A protein surface that mixes charged side chains, nonpolar patches and exposed backbone poses a chemical problem: a binder must cover the greasy parts while replacing the water it strips from the polar ones. Here the surface belongs to MTBMA_c00490, an uncharacterized protein from Methanothermobacter marburgensis, and the binder is a nanobody.

Target sequence: MEVFDMKSFLGDEVIVRQSSGYSCGPAALATVLRNLGVHCSEAELAELAGTDESGTTMYGLILAATSKGVSARGVRMEISDLRRNHIAFVRYGDTAHYTVVLSVDDRNITLADPAMGRIRIRRDIFSKIFTGNVLVVEREED

Starting nanobody: EVQLVESGGGVVQPGGSLRLSCAASGSLSDMQGLYWYRQAAGIERELIATILSNGITTYVDSVKGRFTISRDNSENTMYLQMNSLRAEDTGLYYCAASRVTQMSARRYWGQGTLVTVSS

Folding the sequences together gives this model.
């Protein structure tokens, strides 16, 4: 059964990598939007979100997503609530970071990370950096 | 609650121009994003133009250079100027607006105005 988890793959995995140390938000959003069929560049999203050397606010990401025709909202979650395409806000030391959830299982979380690419991290390690804040992005309903 | 009403739709020949208007019952200046969508028969509604409260605009490639979104806060109205119209521009055009907060966005929709491009 676990062997067939590889069959949930929907084609080439594309992770939009951040182009600077402060563009992880726009890069994470670009990854998720691509998975929803909305193709736009990190640079366009950074402009829409108001990204600067201080990074990107949740407000800015919601505005950018809405500007591309998808719905977006900030939600507080436990790790067990995380699902594919959730954008998790993490903090380690003085560094704040956005990262895209690909999957969560009993022991690990797999991420499409703007800085590191595809990575797998233990849940207990992730719990120490996860803030509980998540950006949920979904196709818009009429 | 904000209500949006489109006007200015009609029949126009290929190569022609049309200006759509969207009047709001509430203040458009309180909205962080204003939008135009279109829906052709048998196709999902498509976002085609955006104008943000800071003045940034975006367009889908199929309309870039031909359509211009704008707003007039004193008239509480936004506009879509459509030039060089083509048959494939035929469809229902909807205006929309979003109020964006730190945690969410709420979107308001108009009822649609029909644009037909035919000879």
């Amino acid at each position: 059964m676990e062997v067939f988890d590889m069959k949930s793959f929907l084609g080439d995995e594309v992770i939009v990598r951040q182009s600077s140390g402060y563009s992880c938000g726009p890069a994470a959003l670009a990854t998720v939007l691509r998975n929803l069929g909305v193709h736009c560049s990190e640079a366009e999203l950074a402009e829409l979100a108001g990204t600067d050397e201080s990074g990107t606010t949740m407000y800015g990401l919601i505005l950018a997503a809405t500007s591309k025709g998808v719905s977006a909202r900030g939600v507080r979650m436990e790790i067990s609530d995380l699902r594919r395409n959730h954008i998790a806000f993490v903090r380690y030391g003085d560094t704040a970071h956005y990262t895209v959830v690909l999957s969560v299982d009993d022991r690990n979380i797999t991420l499409a990370d703007p800085a590191m690419g595809r990575i797998r991290i233990r849940r207990d390690i992730f719990s120490k950096i996860f803030t509980g804040n998540v950006l949920v992005v979904e196709r818009e309903e009429d | 609650e904000v209500q949006l009403v489109e006007s200015g739709g009609g029949v126009v020949q290929p190569g022609g121009s049309l200006r759509l208007s969207c009047a709001a019952s509430g203040s458009l200046s309180d909205m962080q994003g204003l939008y135009w969508y279109r829906q052709a028969a048998g196709i999902e509604r498509e976002l085609i133009a955006t104008i943000l409260s800071n003045g940034i605009t975006t367009y889908v490639d199929s309309v870039k250079g031909r359509f211009t979104i704008s707003r007039d806060n004193s008239e509480n109205t936004m506009y879509l100027q459509m030039n060089s119209l083509r048959a494939e521009d035929t469809g229902l055009y909807y205006c929309a607006a979003s109020r964006v907060t730190q945690m969410s966005a709420r979107r308001y929709w108009g009822q649609g105005t029909l644009v037909t491009v035919s000879s």

All structures and binding effects described here are computed, and however plausible, none is measured. Residues are numbered sequentially along each chain, not by an antibody scheme. Every substitution is in the binder, and each step is compared with the current lead, initially the starting nanobody.

## Step 1: T58H/Q102Y

Is T58H/Q102Y, which puts aromatic rings into CDR2 and CDR3, expected to increase affinity? The starting nanobody has no reliably modelled pose, so what T58 and Q102 touch is unknown.

No; little change is expected, and the lead stays. The variant's pose is also uncertain, so contacts offer no explanation.

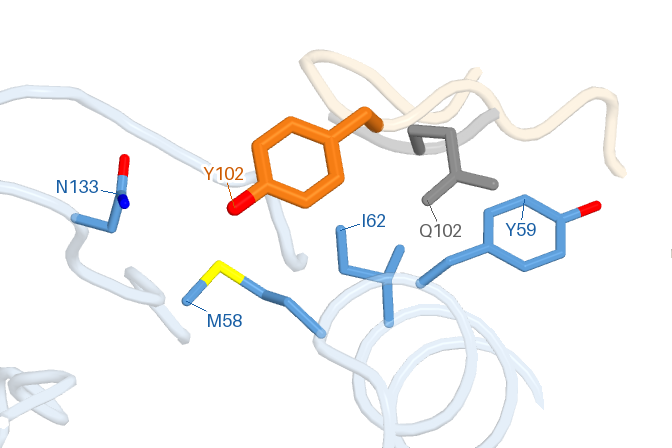
Q102Y, with the old side chain gray, the new one orange, and target M58, Y59, I62 and N133 blue. Only one of the repeated predictions is pictured each time, with dashes for its possible hydrogen bonds; the text counts only contacts that most of the models share.

## Step 2: T58N/V100A

Would T58N/V100A tighten or loosen the grip on the target? It places an amide in CDR2 and trims a CDR3 valine, both at positions without known partners.

Loosen it, by prediction, so the pair is dropped. No dependable pose emerges. Losing nonpolar surface at position 100 may hurt, but the two effects cannot be separated.

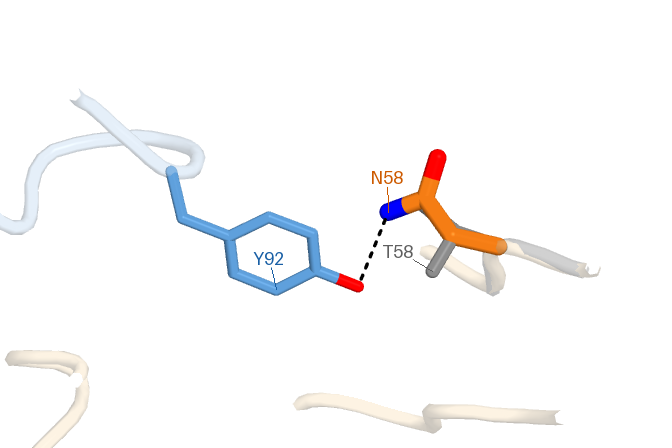
T58N and target Y92, with the old binder laid onto the new pose.

## Step 3: T101D/Q102W

Suppose T101D/Q102W were present, putting an acid and a bulky ring at two CDR3 positions whose contacts are unknown. Would the nanobody become a poorer binder?

Yes, a poorer one is predicted, and neither substitution is kept. With the pose unresolved, the cause remains open.

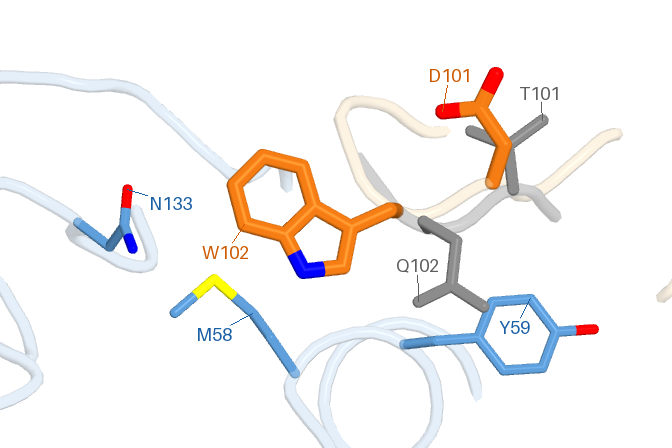
T101D/Q102W with target M58, Y59 and N133.

## Step 4: Q32N

Does Q32N give the target a stronger partner than the current lead? It shortens a CDR1 amide, so far without assigned contacts, by one carbon.

No, a roughly equivalent one is expected, and Q32 stays. This conservative change leaves the pose uncertain.

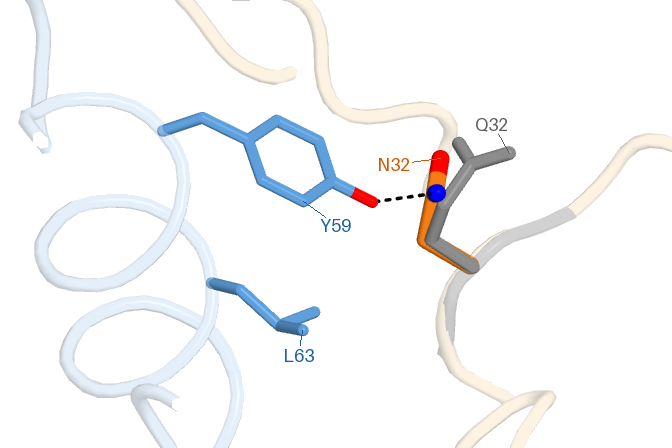
Q32N with target Y59 and L63.

## Step 5: L52N

What is the expected affinity change for L52N? It replaces a CDR2 leucine, whose partners are not established, with a polar residue of similar size.

A decrease, so L52 stays. There is no trustworthy pose to inspect, but the result suggests that this position prefers a nonpolar side chain, which costs less to remove from water.

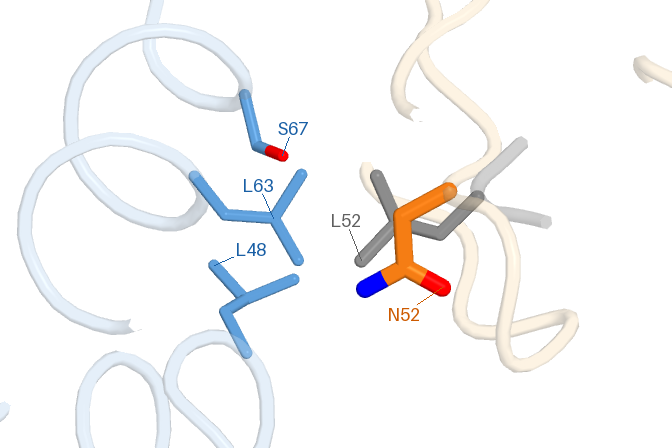
L52N with target L48, L63 and S67.

## Step 6: T58K

Is T58K expected to increase affinity? A short threonine with no known contacts gives way to a long, positively charged lysine.

Yes, an increase is expected, and this variant becomes the current lead. The pose is now well defined: binder K58 forms a salt bridge with target E47 and rests against target L48. Lysine probably suits this helix by offering both a charged tip and a hydrocarbon stem.

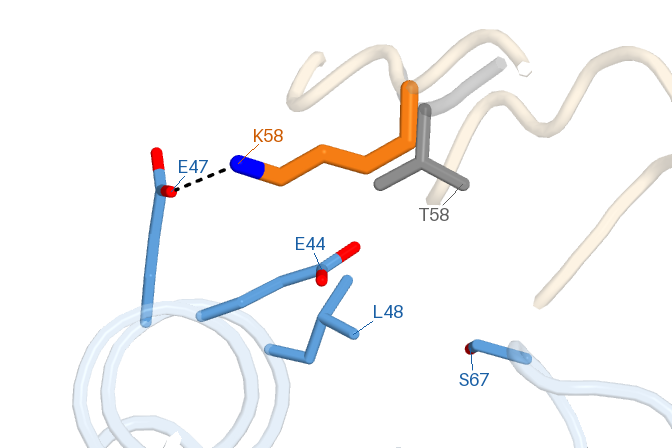
T58K with target E44, E47, L48 and S67.

## Step 7: Q102E/M103F

Would Q102E/M103F tighten or loosen the grip? Binder Q102 grazes target M58, Y59 and I62, while binder M103 lies against target G74, their backbones joined by a hydrogen bond.

Loosen it, in the prediction, and the lead is unchanged. The pose becomes uncertain again. A charge beside a largely nonpolar patch could be costly, although either substitution might be responsible.

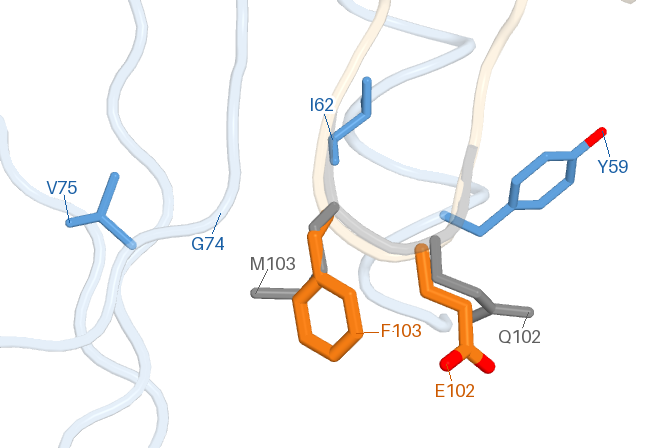
Q102E/M103F with target Y59, I62, G74 and V75.

## Step 8: G33V/M103F

Suppose G33V/M103F were present. Would the nanobody become a poorer binder? Its G33, in CDR1, has no consistent target contact, and its M103 meets target G74 as before.

No, a far better one is predicted, and both substitutions join the lead. Binder V33 brushes target L63 and S67, and F103 keeps the backbone bond to target G74. Elsewhere, binder Y35 gains a hydrogen bond to the backbone of target T66, while binder T50 and V100 settle against target S67 and T66, respectively.

Valine is less flexible than glycine and may steady CDR1, helping nearby residues seat on the helix. Still, neither substitution is tested alone, so the credit belongs to the pair.

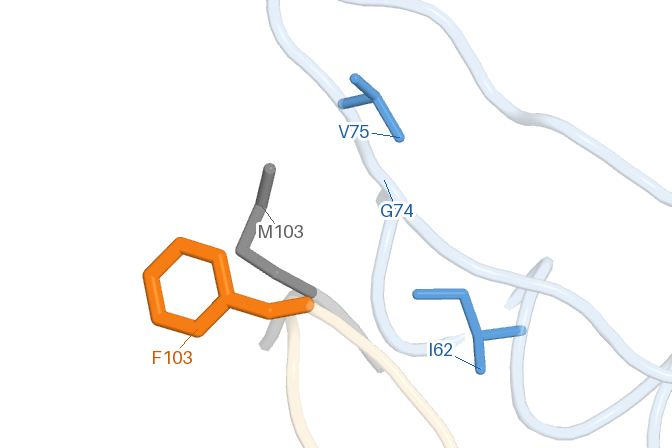
M103F with target I62, G74 and V75.

## Step 9: K58R/Q102E

Does K58R/Q102E give the target a stronger partner? Binder K58 lies along target E44 and L48 and pairs with E47, while binder Q102 skims target M58, Y59 and I62.

No, a weaker one is predicted, and the pair is set aside. Binder R58 forms salt bridges with both target glutamates but leaves L48, and E102 remains in faint contact. Binder L52 gains packing against target S67, while binder Y35 and T50 lose theirs against target T66 and S67. An extra salt bridge, which must compete with water, may not repay the lost packing.

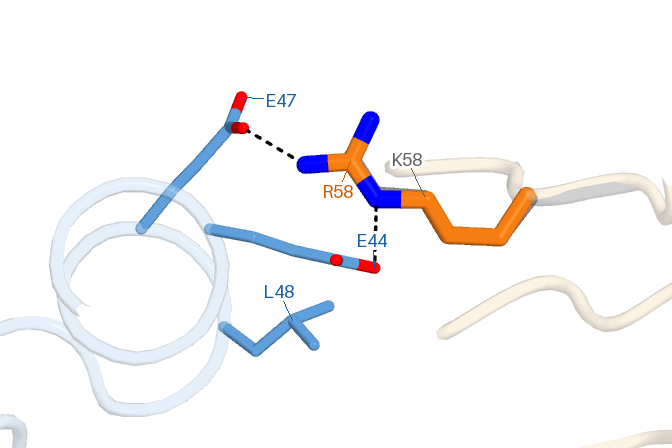
K58R with target E44, E47 and L48.

## Step 10: K58N/F103W

What is the expected affinity change for K58N/F103W? Binder K58 supplies the salt bridge to target E47, and binder F103 the backbone bond to target G74.

None to speak of, so the lead stands. Binder N58 only just reaches target E44 and L48, while W103 keeps the backbone bond and presses against target M58 and G74. Binder W109 gains contact with target E140 and binder L52 shifts from target L63 to S67, but the binder's Y35 and T50 lose packing. Gains may offset losses, and the salt bridge appears dispensable in this combination.

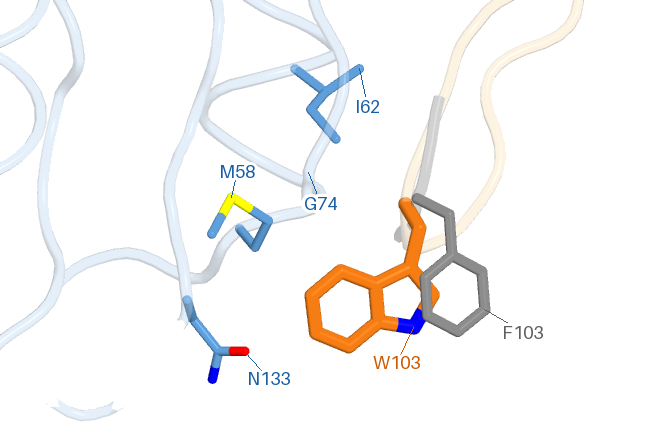
F103W with target M58, I62, G74 and N133.

## Step 11: Y35Q/A105S

Is Y35Q/A105S expected to increase affinity? Binder Y35 in CDR1 and A105 in CDR3 both rest on target T66, and the tyrosine also hydrogen bonds to its backbone.

Yes, an increase is expected, and both are carried forward. Binder Q35 hydrogen bonds to the backbones of target T66 and S67. Binder S105 keeps the packing, adds a hydrogen bond to T66, and pairs backbone to backbone with target A72. Binder V33 and S104 also gain packing against target T66 and R73, respectively. Together, the compact polar groups seem to satisfy more of the target's hydrogen-bonding groups without crowding them.

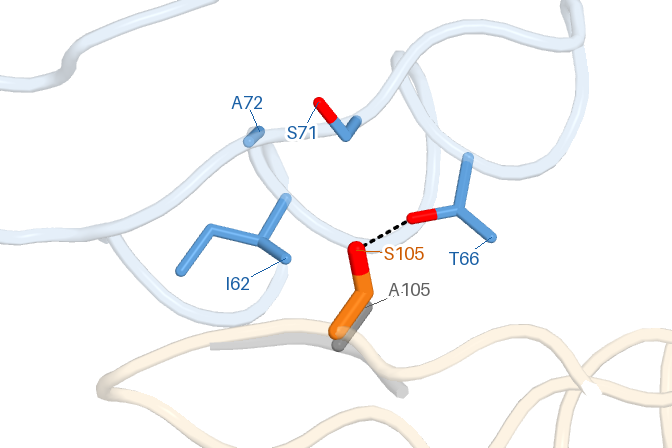
A105S with target I62, T66, S71 and A72.

## Step 12: I56L/R107H

Would I56L/R107H tighten or loosen the grip? Binder I56 in CDR2 leans on target E47. Binder R107 in CDR3 hydrogen bonds to the backbone of target T66, lies against G69 and E140, and forms a salt bridge with the latter.

Loosen it slightly, by prediction, so neither is kept. Binder L56 reaches target E47 and L48. H107 hydrogen bonds to target S71 and E140, and binder Y37 also bonds to E140. These additions may not quite replace the arginine's salt bridge and another lost between binder E44 and target R139.

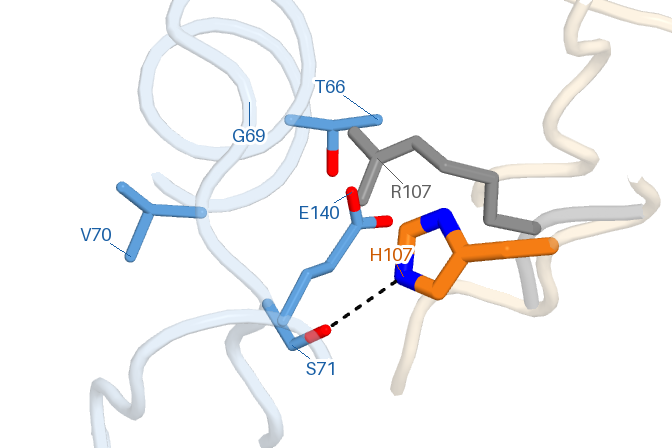
R107H with target T66, G69, V70, S71 and E140.

## Step 13: S98H/S105L

Suppose S98H/S105L enlarged two CDR3 serines. Would the nanobody become a poorer binder? Its S98 scarcely meets target T66, whereas its S105 hydrogen bonds to target T66 and A72.

Yes, a far poorer one is predicted, and both serines stay. The new side chains sit against target T66, but position 105 loses its hydrogen bonds, and binder Q35 loses its bond to target S67. Added bulk probably disrupts this close polar fit, outweighing new contacts elsewhere, though the blame cannot be divided between the substitutions.

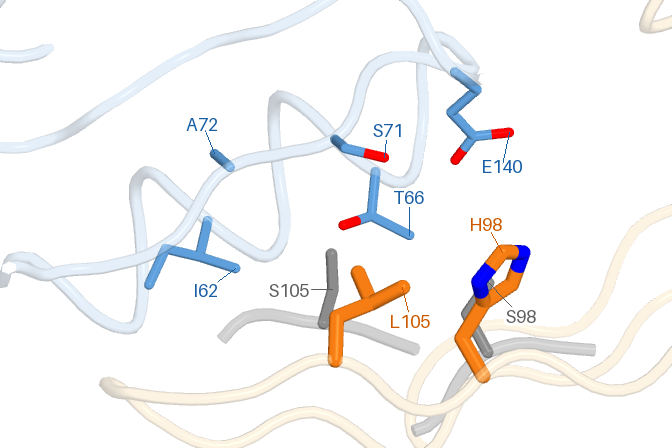
S98H/S105L with target I62, T66, S71, A72 and E140.

## Step 14: Q102E/F103W

Does Q102E/F103W give the target a stronger partner? Binder Q102 now rests against target Y59, and binder F103 holds the backbone bond to target G74.

No, a comparable one is expected, and the lead remains. Binder E102 makes only glancing contacts, while W103 keeps the bond and adds packing at target G74. Binder L52 and K58 lose some packing. Q102E therefore does not always accompany a decline, although tryptophan could be masking a cost.

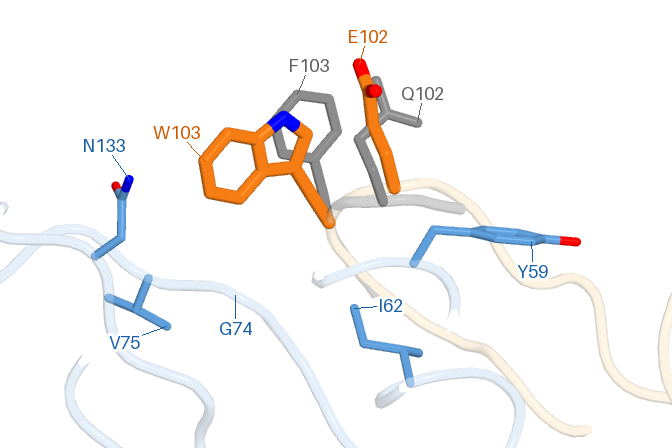
Q102E/F103W with target Y59, I62, G74, V75 and N133.

## Step 15: Q35L

What is the expected affinity change for Q35L? Binder Q35 hydrogen bonds to the backbones of target T66 and S67.

A decrease, so glutamine stays. Leucine hardly contacts those residues, and its side chain cannot hydrogen bond. The backbone bond between binder S105 and target A72 also disappears, although binder V33 gains contact with target S67. Since both tyrosine and glutamine bond to the target here, position 35 likely needs a hydrogen-bond donor.

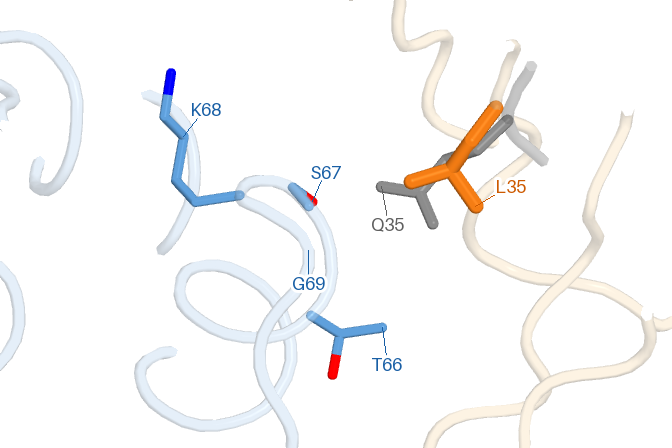
Q35L with target T66, S67, K68 and G69.

## What this target wants

The best design overall is the lead from step 11. It carries G33V/Y35Q/T58K/M103F/A105S, has a confidently modelled interface, and is predicted to bind far better than the start.

Final sequence: EVQLVESGGGVVQPGGSLRLSCAASGSLSDMQVLQWYRQAAGIERELIATILSNGITKYVDSVKGRFTISRDNSENTMYLQMNSLRAEDTGLYYCAASRVTQFSSRRYWGQGTLVTVSS

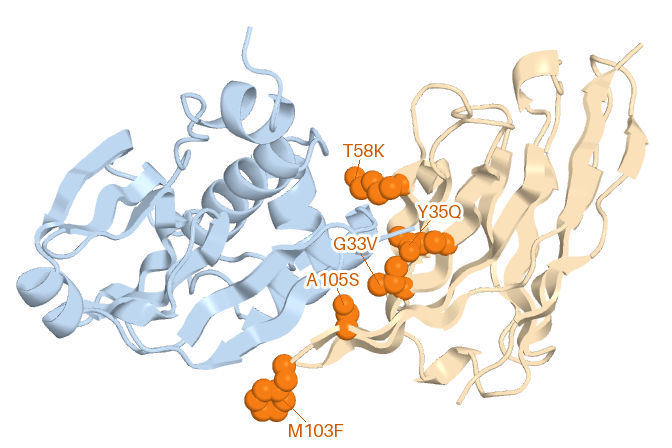
The whole final complex, with the target pale blue, the binder pale orange, and side chains that differ from the start as orange spheres.

The predictions favor a close polar fit around target T66 and S67, supplied by binder Q35, T50 and a small S105. Beside it, the backbones of binder residues 103 and 105 pair with the target strand at G74 and A72. Valine at binder position 33 and phenylalanine at 103 are favored together, and tryptophan at 103 appears tolerated in the combinations tried.

Around this center, they favor nonpolar cover: binder L52 on target L48 and L63, and binder V100 on target Y59, I62, L63 and T66. Complementary charges complete the interface. Binder K58 and R107 meet target E47 and E140, while the binder's framework E44 and R45 meet target R139 and D142.

The predictions argue against leucine at binder position 35, asparagine at 52, and added bulk at 98 and 105 together. No variant with glutamate at 102 improves on its lead. Above all, they disfavor new contacts that come at the expense of the hydrogen bonds around target T66.